Reshaping a helical minibinder against an H-type lectin domain

The surface covered by the binder was a stretch of beta strands, bordered by loops, on an H-type lectin domain-containing protein from Streptomyces sp. NA04227. The binder, 72 residues long, lay across it mainly with its second and third helices.

Target sequence: MADIRTVHGRVKADGSKANDKQHGFSVEKTATGTYKISFDDPFTIEPSVVATVYGTNADGSSQNTVHNAVVEDVGRSDVRIITGDYYGAKADRAFSFIAISGTYSRTPGPDGPV

Starting binder sequence: HESYLSSSEPLDEEIELTREMKRRAIAKLEEAEEEAAHHSSKHEEEAIANFWRQIDQLDQILDFLYEERRQQ

Computed backbone of the complex, before any changes:
């Protein structure tokens, strides 16, 4: 019942994996600042997913580095990550993510049927 | 290849990643709050709210991972 499963990694701004040691997922950059992460094996239930922008400008400069990532369309087999610049416009950014399957949030607030 | 925290190392990689993500999110939040103190805008306020949401989610994941490791 409390079986935990994680898929995690770091993705470059161009949609490639940050290194060849990362397993359990594939990535496709489908548009500017839009990435589809596909899990090699689907989760039993929809995972919790968090993504954070990683790093700085492509040239390594430390200027204005406040950028964001948004997680959308979470499913058992894939998830969409949207990255944006300081002003909220879509922009290609590197990011880290973790997808974790757990039941820790299912119990404390059961909803009644309508 | 360094050292594992224990012989089985359950969830150690996940915990370290989540902690790093939280540290980065806190640093970005602090940077965003400093900039907002100089020239606040709607975009800056939305970024701050998103970083707080990320930190809260990462804290919940950490609590879950620590509990799972402790029961190993």
């Amino acid at each position: 019942m409390a079986d935990i499963r994680t898929v995690h990694g770091r993705v470059k701004a161009d949609g490639s994996k940050a290194n060849d040691k990362q397993h359990g997922f594939s990535v496709e950059k489908t548009a500017t600042g839009t990435y589809k992460i596909s899990f090699d094996d689907p989760f039993t239930i929809e995972p919790s997913v968090v993504a954070t922008v990683y790093g700085t400008n492509a040239d390594g400069s430390s200027q204005n580095t406040v950028h964001n990532a948004v997680v959308e369309d979470v499913g058992r087999s894939d998830v969409r990550i949207i990255t944006g610049d300081y002003y909220g416009a879509k922009a290609d950014r590197a990011f880290s993510f973790i997808a974790i399957s757990g039941t820790y949030s299912r119990t404390p607030g059961p909803d009644g049927p309508v | 290849h360094e050292s594992y925290l224990s012989s089985s190392e359950p969830l150690d990689e996940e915990i370290e990643l989540t902690r790093e993500m939280k540290r980065r999110a806190i640093a970005k939040l602090e940077e965003a709050e400093e900039e907002a103190a100089h020239h606040s805008s709607k975009h800056e306020e939305e970024a701050i709210a998103n970083f707080w949401r990320q930190i809260d989610q990462l804290d919940q994941i950490l609590d879950f991972l620590y509990e799972e490791r402790r029961q190993q």

All structures were computed, and every effect on binding was a judgement drawn from a predicted interface rather than a measurement. Each trial introduced mutations into the reference, the best binder so far, which at first was the starting design.

Trial 1 assessed p.Met21Trp/p.Glu31Val, whose predicted binding was far weaker than that of the reference. Binder Met21 had rested against target Val50, Ala51, Ser96, Phe97 and Ile98, while binder Glu31 hydrogen-bonded to target Thr65. The variant could not be placed reliably. A rigid indole may have overfilled a space suited to flexible methionine, although valine also removed a hydrogen-bonding group.

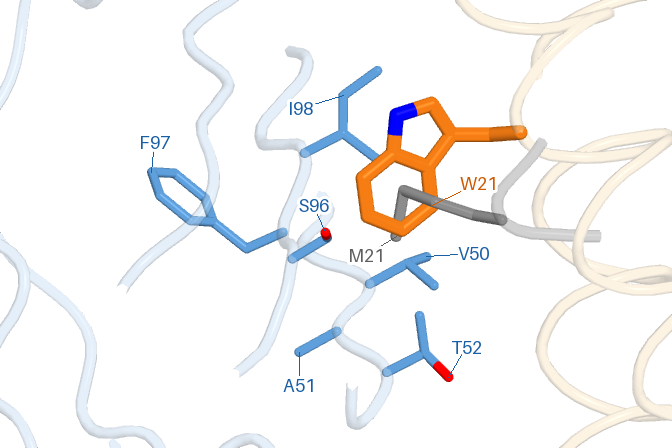
Position 21 (p.Met21Trp) beside target Val50, Phe97 and Ile98, with the old side chain gray, the new one orange and target residues blue. The close-ups each come from a single predicted structure, whose polar contacts are dashed; the description keeps to bonds found in a majority of the models.

In trial 2, p.Leu58Pro/p.Glu68Asp was classed as sharply lowering predicted affinity. Binder Leu58 had packed against target Val50 and binder Glu68 against target Ile4, but the variant had no dependable binding arrangement. Proline lacks the backbone hydrogen needed within a helix, making it a likelier cause than the shortened acid.

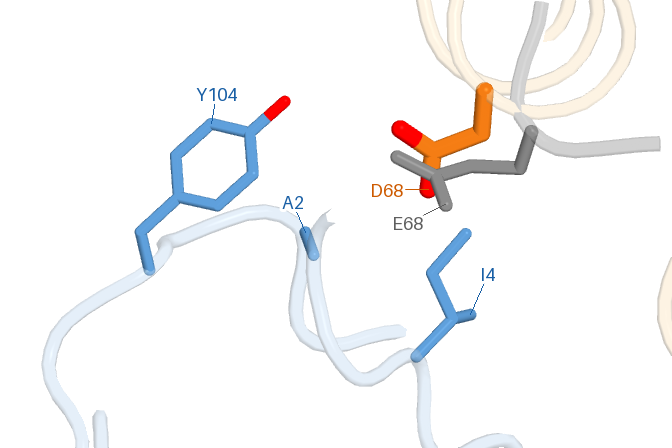
The p.Glu68Asp site with target Ala2, Ile4 and Tyr104.

Introducing p.Lys28Leu/p.Glu35Met in trial 3 raised predicted binding, and this variant became the reference. Binder Lys28 had contacted target Val53 and hydrogen-bonded to the backbone of target Thr65; leucine only grazed that region. At position 35, a hydrogen bond to target Tyr86 gave way to methionine packing against target Val66 and Tyr86, and binder Ala32 also reached that valine. Nonpolar side chains plausibly suited this patch because burying them avoids stripping water from a charge, though neither mutation was tested alone.

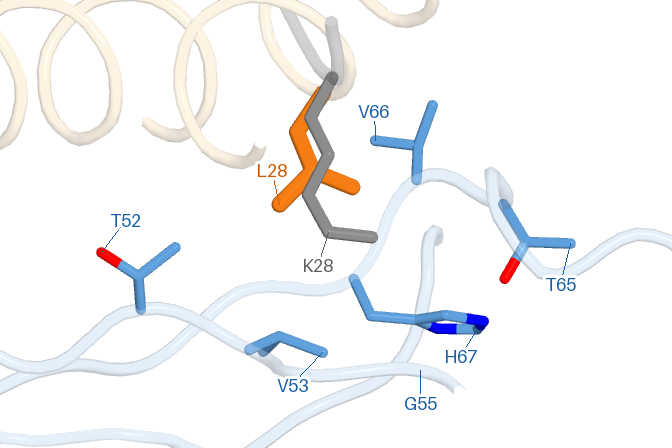
The p.Lys28Leu site with target Thr52, Val53, Thr65 and Val66.

Built into the reference in trial 4, p.Glu2Arg/p.Leu17Arg/p.Glu68Ile loosened modelled binding. Binder Glu2 had formed a salt bridge with target Arg5 and a backbone hydrogen bond with target His23, whereas arginine merely brushed target Asp3. Binder Arg17 kept the contact with target His8, but Ile68 scarcely reached target Ile4. The charge reversal at position 2 may have contributed, although the changes could not be separated.

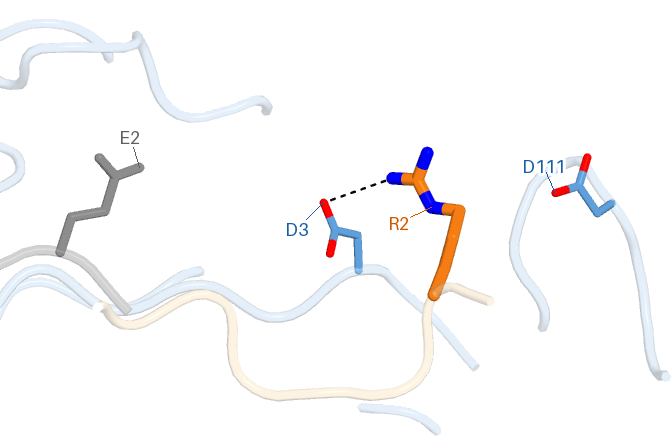
The p.Glu2Arg site with target Asp3 and Asp111, the old binder superposed on the new pose.

Trial 5 examined p.Glu14Asp/p.Met35Val/p.Gln57Pro, which was predicted to bind far more weakly. In the reference, binder Glu14 hydrogen-bonded to target Thr6 and His8, Met35 lay on target Val66 and Tyr86, and Gln57 met target Val50. No trustworthy complex emerged for the variant. Proline probably disturbed the third helix, while the other mutations shortened side chains that had reached the target.

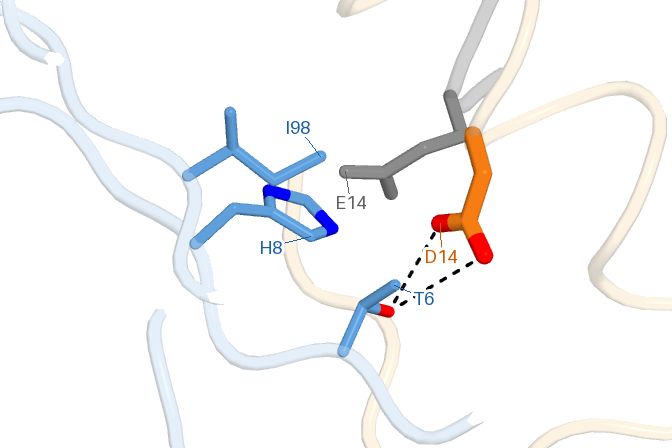
The p.Glu14Asp site with target Thr6, His8 and Ile98.

In trial 6, p.Arg24Thr was classed as preserving predicted affinity, and the reference was kept. Threonine packed against target Thr52 as arginine had, suggesting that neither length nor charge was essential there. Elsewhere, binder Ile61 gained target Ile98, while hydrogen bonds from binder Glu14 to target His8 and from binder Gln54 to target Thr52 lapsed.

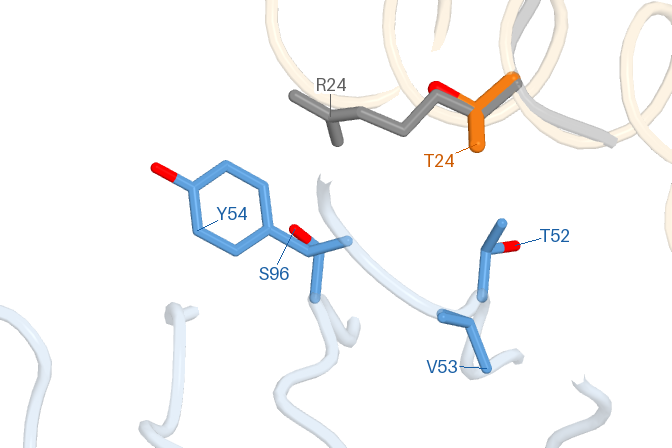
The p.Arg24Thr site with target Thr52, Val53, Tyr54 and Ser96.

Introducing p.His39Asn/p.Leu58Pro in trial 7 greatly lowered predicted binding. Binder His39, in a loop, had only skimmed target Tyr86, whereas Leu58 sat on target Val50. The variant's placement was uncertain. A second collapse involving Pro58, with a different accompanying mutation, strengthened the inference that the third helix had to stay regular.

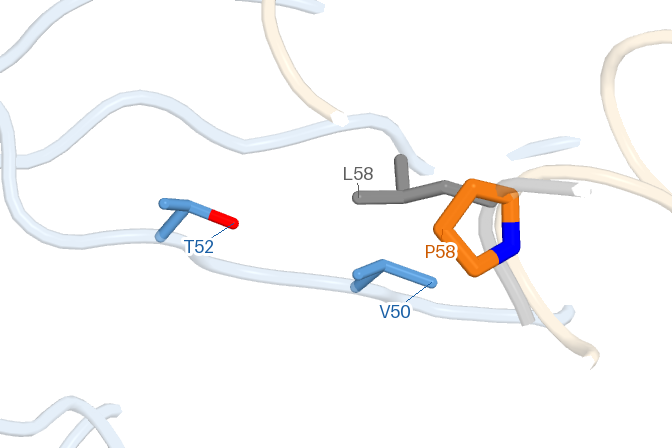
The p.Leu58Pro site with target Val50 and Thr52, the variant superposed on the earlier design's pose.

Engineered into the reference in trial 8, p.Glu14Arg/p.Ala27Ser loosened predicted binding. Binder Arg14 still touched target Thr6 but lost the glutamate's hydrogen bonds to that residue and to target His8, which binder Glu9 now engaged. Position 27 made no lasting target contact in either form. Arginine may have fitted poorly, or serine, a weaker helix former than alanine, may have acted indirectly.

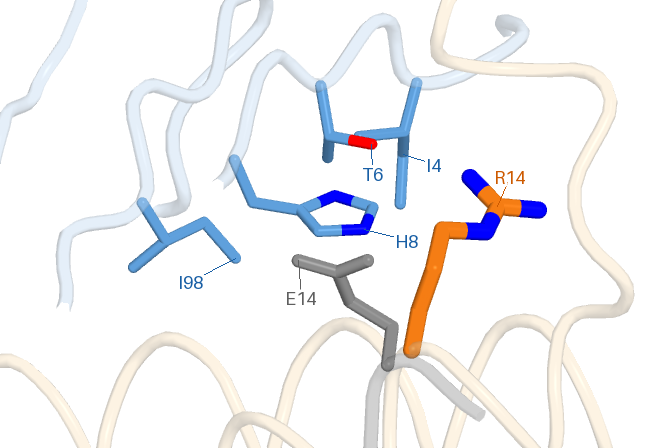
The p.Glu14Arg site with target Ile4, Thr6, His8 and Ile98.

Trial 9 assessed p.Ala25Lys/p.Glu31Tyr, whose computed binding fell far below that of the reference. Binder Ala25 had hardly touched target Thr52; lysine packed against it and hydrogen-bonded to the backbone of target Ala51. Tyrosine at position 31 met target Asn64 in place of Thr65 and Val66, and binder Asn50 lost its hydrogen bond to target Asn68. The larger side chains may have displaced the binder enough to outweigh their new contacts.

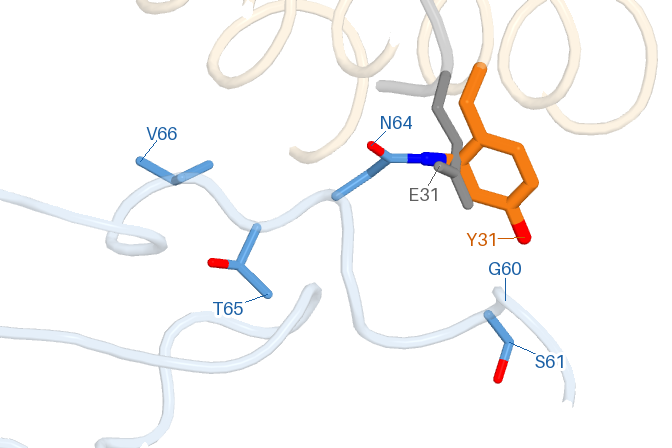
The p.Glu31Tyr site with target Asn64, Thr65 and Val66.

In trial 10, p.Glu14Ala/p.Ala47His was classed as enhancing predicted affinity, and both mutations entered the reference. Binder Ala47 had barely reached target Asn68. Histidine packed against target Val66, His67, Asn68 and Tyr86, and hydrogen-bonded to that asparagine and the tyrosine's backbone. A flat ring with polar nitrogens appeared well matched to this mixed surface, though its contribution was not isolated. Binder Ala14 kept only the packing on target Thr6, so the glutamate's hydrogen bonds were evidently dispensable in this combination.

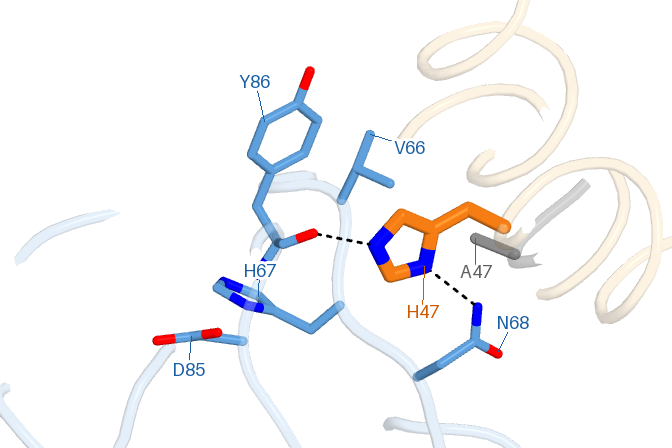
The p.Ala47His site with target Val66, His67, Asn68 and Tyr86.

Introducing p.Glu20Arg/p.Phe51Ile/p.Asp63Leu in trial 11 lowered predicted binding steeply. Binder Glu20 had formed a salt bridge with target Arg10, and binder Phe51 had packed on target Asn68; neither replacement held a contact. Position 63 had no steady target partner before or after. Binder Gln54 also lost its hydrogen bonds to target Thr52 and Asn68. Charge reversal and removal of the aromatic ring were both plausible causes.

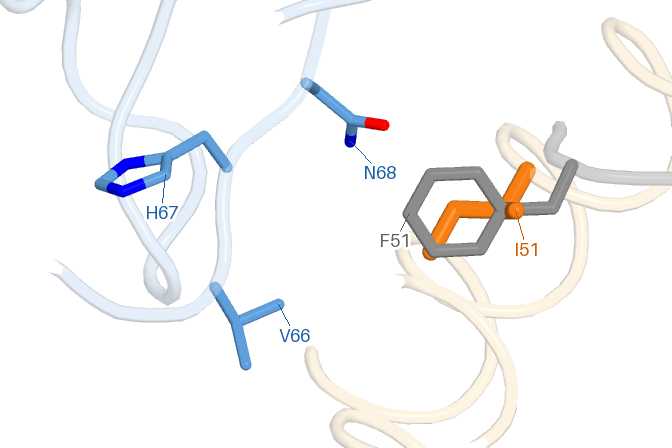
The p.Phe51Ile site with target Val66, His67 and Asn68.

Placed in the reference in trial 12, p.Ala25Glu/p.His47Asn/p.Leu65Phe greatly loosened modelled binding. Binder Asn47 retained target Asn68 but gave up the histidine's other partners. Binder Phe65 packed on target Ile100, as leucine had. Binder Glu25 gained a hydrogen bond to target Thr52, while binder Gln54 lost its bonds to target Thr52 and Asn68. Crowding at position 25 and thinner packing at position 47 may both have mattered.

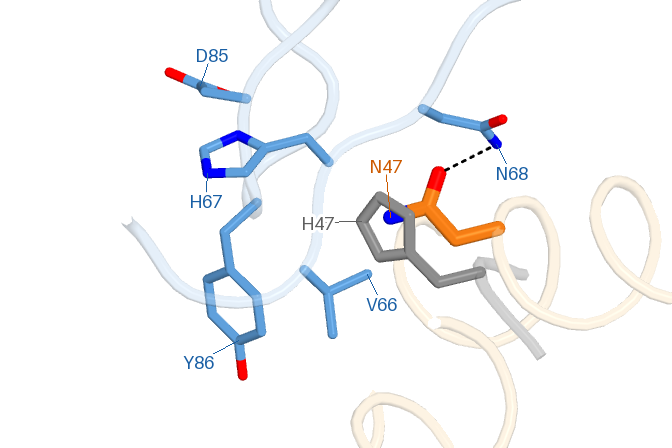
The p.His47Asn site with target Val66, His67, Asn68 and Tyr86.

Trial 13 examined p.Leu58Phe/p.Ile61Thr, whose predicted binding was much weaker than that of the reference. Binder Leu58 had covered target Val50, and Ile61 had covered target Ile98 and Ile100. The variant yielded no credible pose. Phenylalanine may have been too bulky, or threonine too small and polar, for this hydrophobic strand surface.

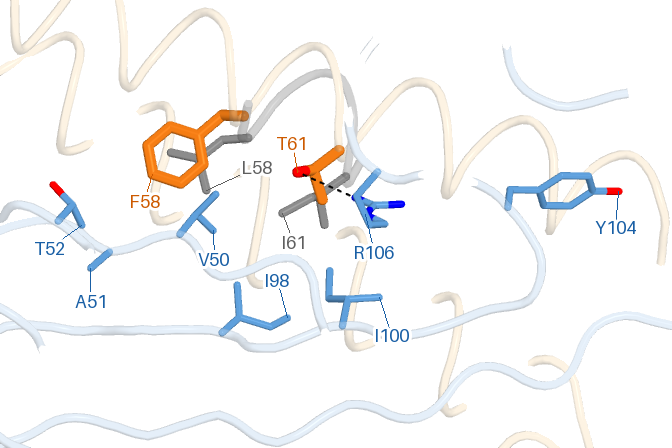
The p.Leu58Phe and p.Ile61Thr sites with target Val50, Ile98 and Ile100.

In trial 14, p.Glu31His/p.Ile61Leu/p.Gln72Phe was classed as strongly lowering predicted affinity. Binder His31 kept target Val66 but exchanged target Thr65 for Asn64. Binder Leu61 retained the isoleucine's partners, and position 72 stayed without a stable contact. Binder His47 lost its packing on target His67 and Asn68, hinting at a shift along that loop, but these modest changes did not readily explain so large a fall.

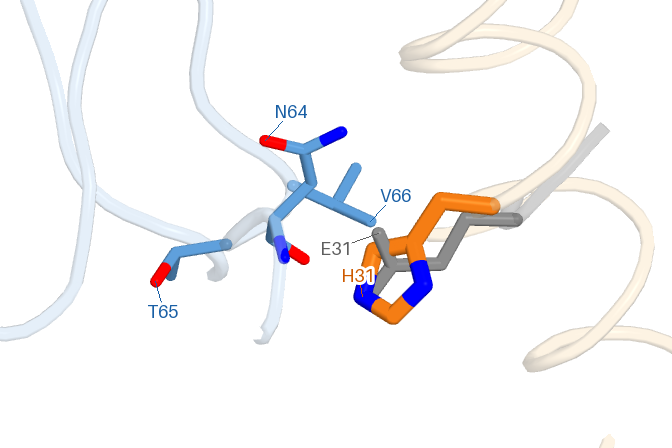
The p.Glu31His site with target Asn64, Thr65 and Val66.

Introducing p.Phe64Val in trial 15 raised predicted binding, and the mutation was carried forward. Binder Phe64 had packed against target Ile4, Ile100 and Tyr104; valine kept Ile4 and Tyr104. The gain belonged to this mutation alone, yet no new contact accounted for it. A smaller hydrophobic group may have let the third helix settle more comfortably.

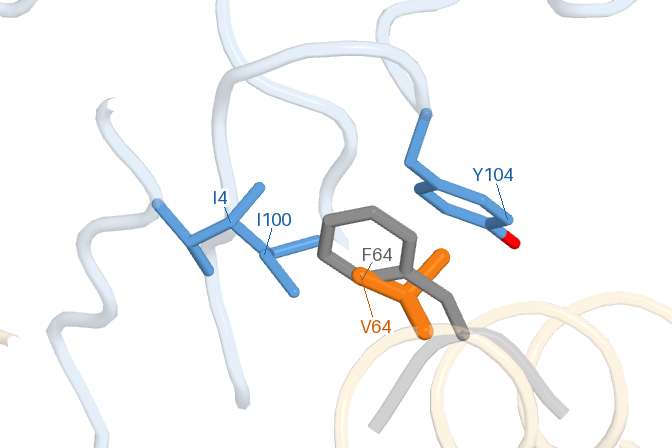
The p.Phe64Val site with target Ile4, Ile100 and Tyr104.

Added to the reference in trial 16, p.Glu13Gln/p.Leu17Phe/p.Glu31Arg tightened predicted binding and was retained. Binder Leu17 had touched only target His8, whereas phenylalanine also spread over target Gly9 and Ser96, plausibly using the room above a glycine. Binder Arg31 kept the glutamate's packing on target Val66 and added a hydrogen bond to the backbone of target Gln63, a natural use of a long, flexible donor. Position 13 still only grazed target His8. The credit could not be divided among these mutations.

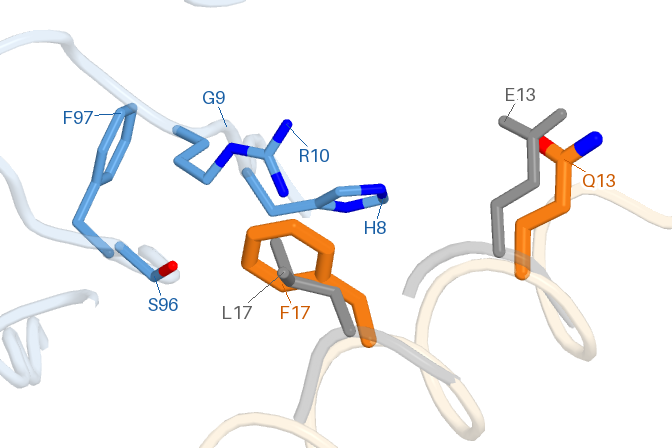
The p.Leu17Phe and p.Glu13Gln sites with target His8, Gly9, Arg10 and Ser96.

Trial 17 assessed p.Arg24Thr in this newer background, where its predicted binding was on par with that of the reference, which was kept. Binder Arg24 now packed on target Thr52 and Tyr54. Threonine retained only Thr52, suggesting that the tyrosine contact added little.

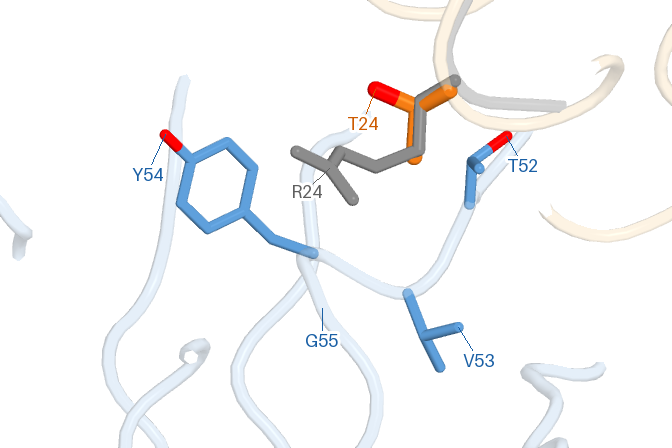
The p.Arg24Thr site with target Thr52, Val53, Tyr54 and Gly55.

In trial 18, p.His47Ile was classed as lowering predicted affinity. Isoleucine kept packing on target Tyr86 but lost the histidine's hydrogen bonds and its contacts with target Val66, His67 and Asn68. Binder Arg31 also let go of target Gln63. This single mutation showed that histidine was preferred to isoleucine here, probably because it combined broad packing with hydrogen bonding.

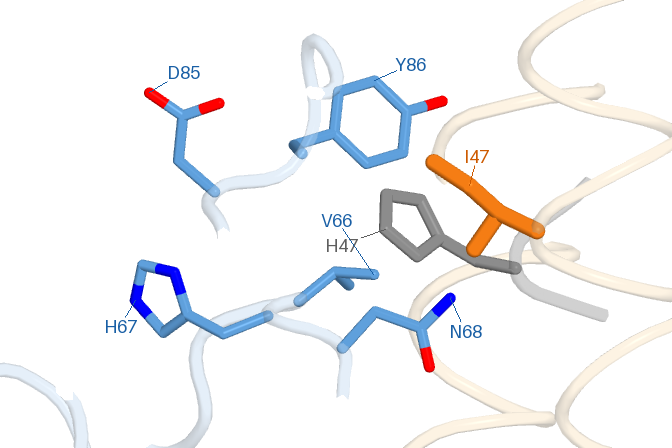
The p.His47Ile site with target Val66, His67, Asn68 and Tyr86.

The best design overall was the reference from trial 16, carrying p.Glu13Gln/p.Glu14Ala/p.Leu17Phe/p.Lys28Leu/p.Glu31Arg/p.Glu35Met/p.Ala47His/p.Phe64Val. It had a confidently modelled interface and was predicted to bind far better than the starting design.

Final binder sequence: HESYLSSSEPLDQAIEFTREMKRRAIALLERAEEMAAHHSSKHEEEHIANFWRQIDQLDQILDVLYEERRQQ

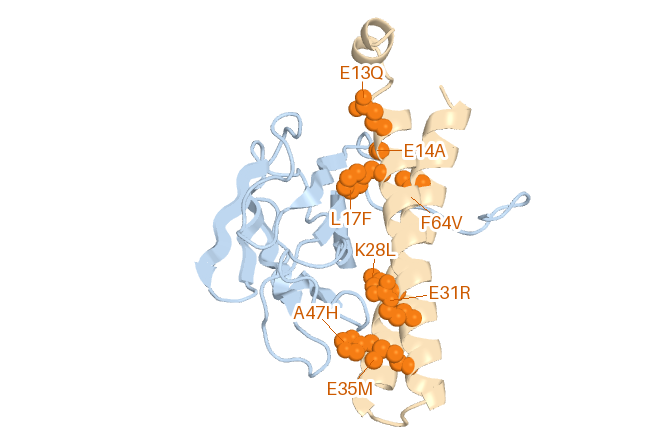
The whole final complex, with the target pale blue, the binder pale orange and side chains that differ from the start as orange spheres.

Overall, the predictions favored a hydrophobic center, with binder Met21, Leu58 and Ile61 covering the strands around target Val50, Ile98 and Ile100, flanked by aromatic Phe17 over target His8 and Gly9 and compact Val64 beside target Ile4. Along the loops, they favored nonpolar binder Leu28 and Met35, a long donor at position 31, and histidine at position 47 between target Asn68 and Tyr86. Binder Phe51 packed nearby, while Asn50 and Gln54 supplied hydrogen bonds to target Asn68. Position 24 tolerated threonine, and alanine sufficed at position 14. The predictions disfavored isoleucine at position 47 and, on the weaker evidence of combined mutations, prolines in the third helix, bulkier residues at positions 21, 25 and 58, rings at position 31, and arginine in place of the glutamates facing target Arg5 and Arg10.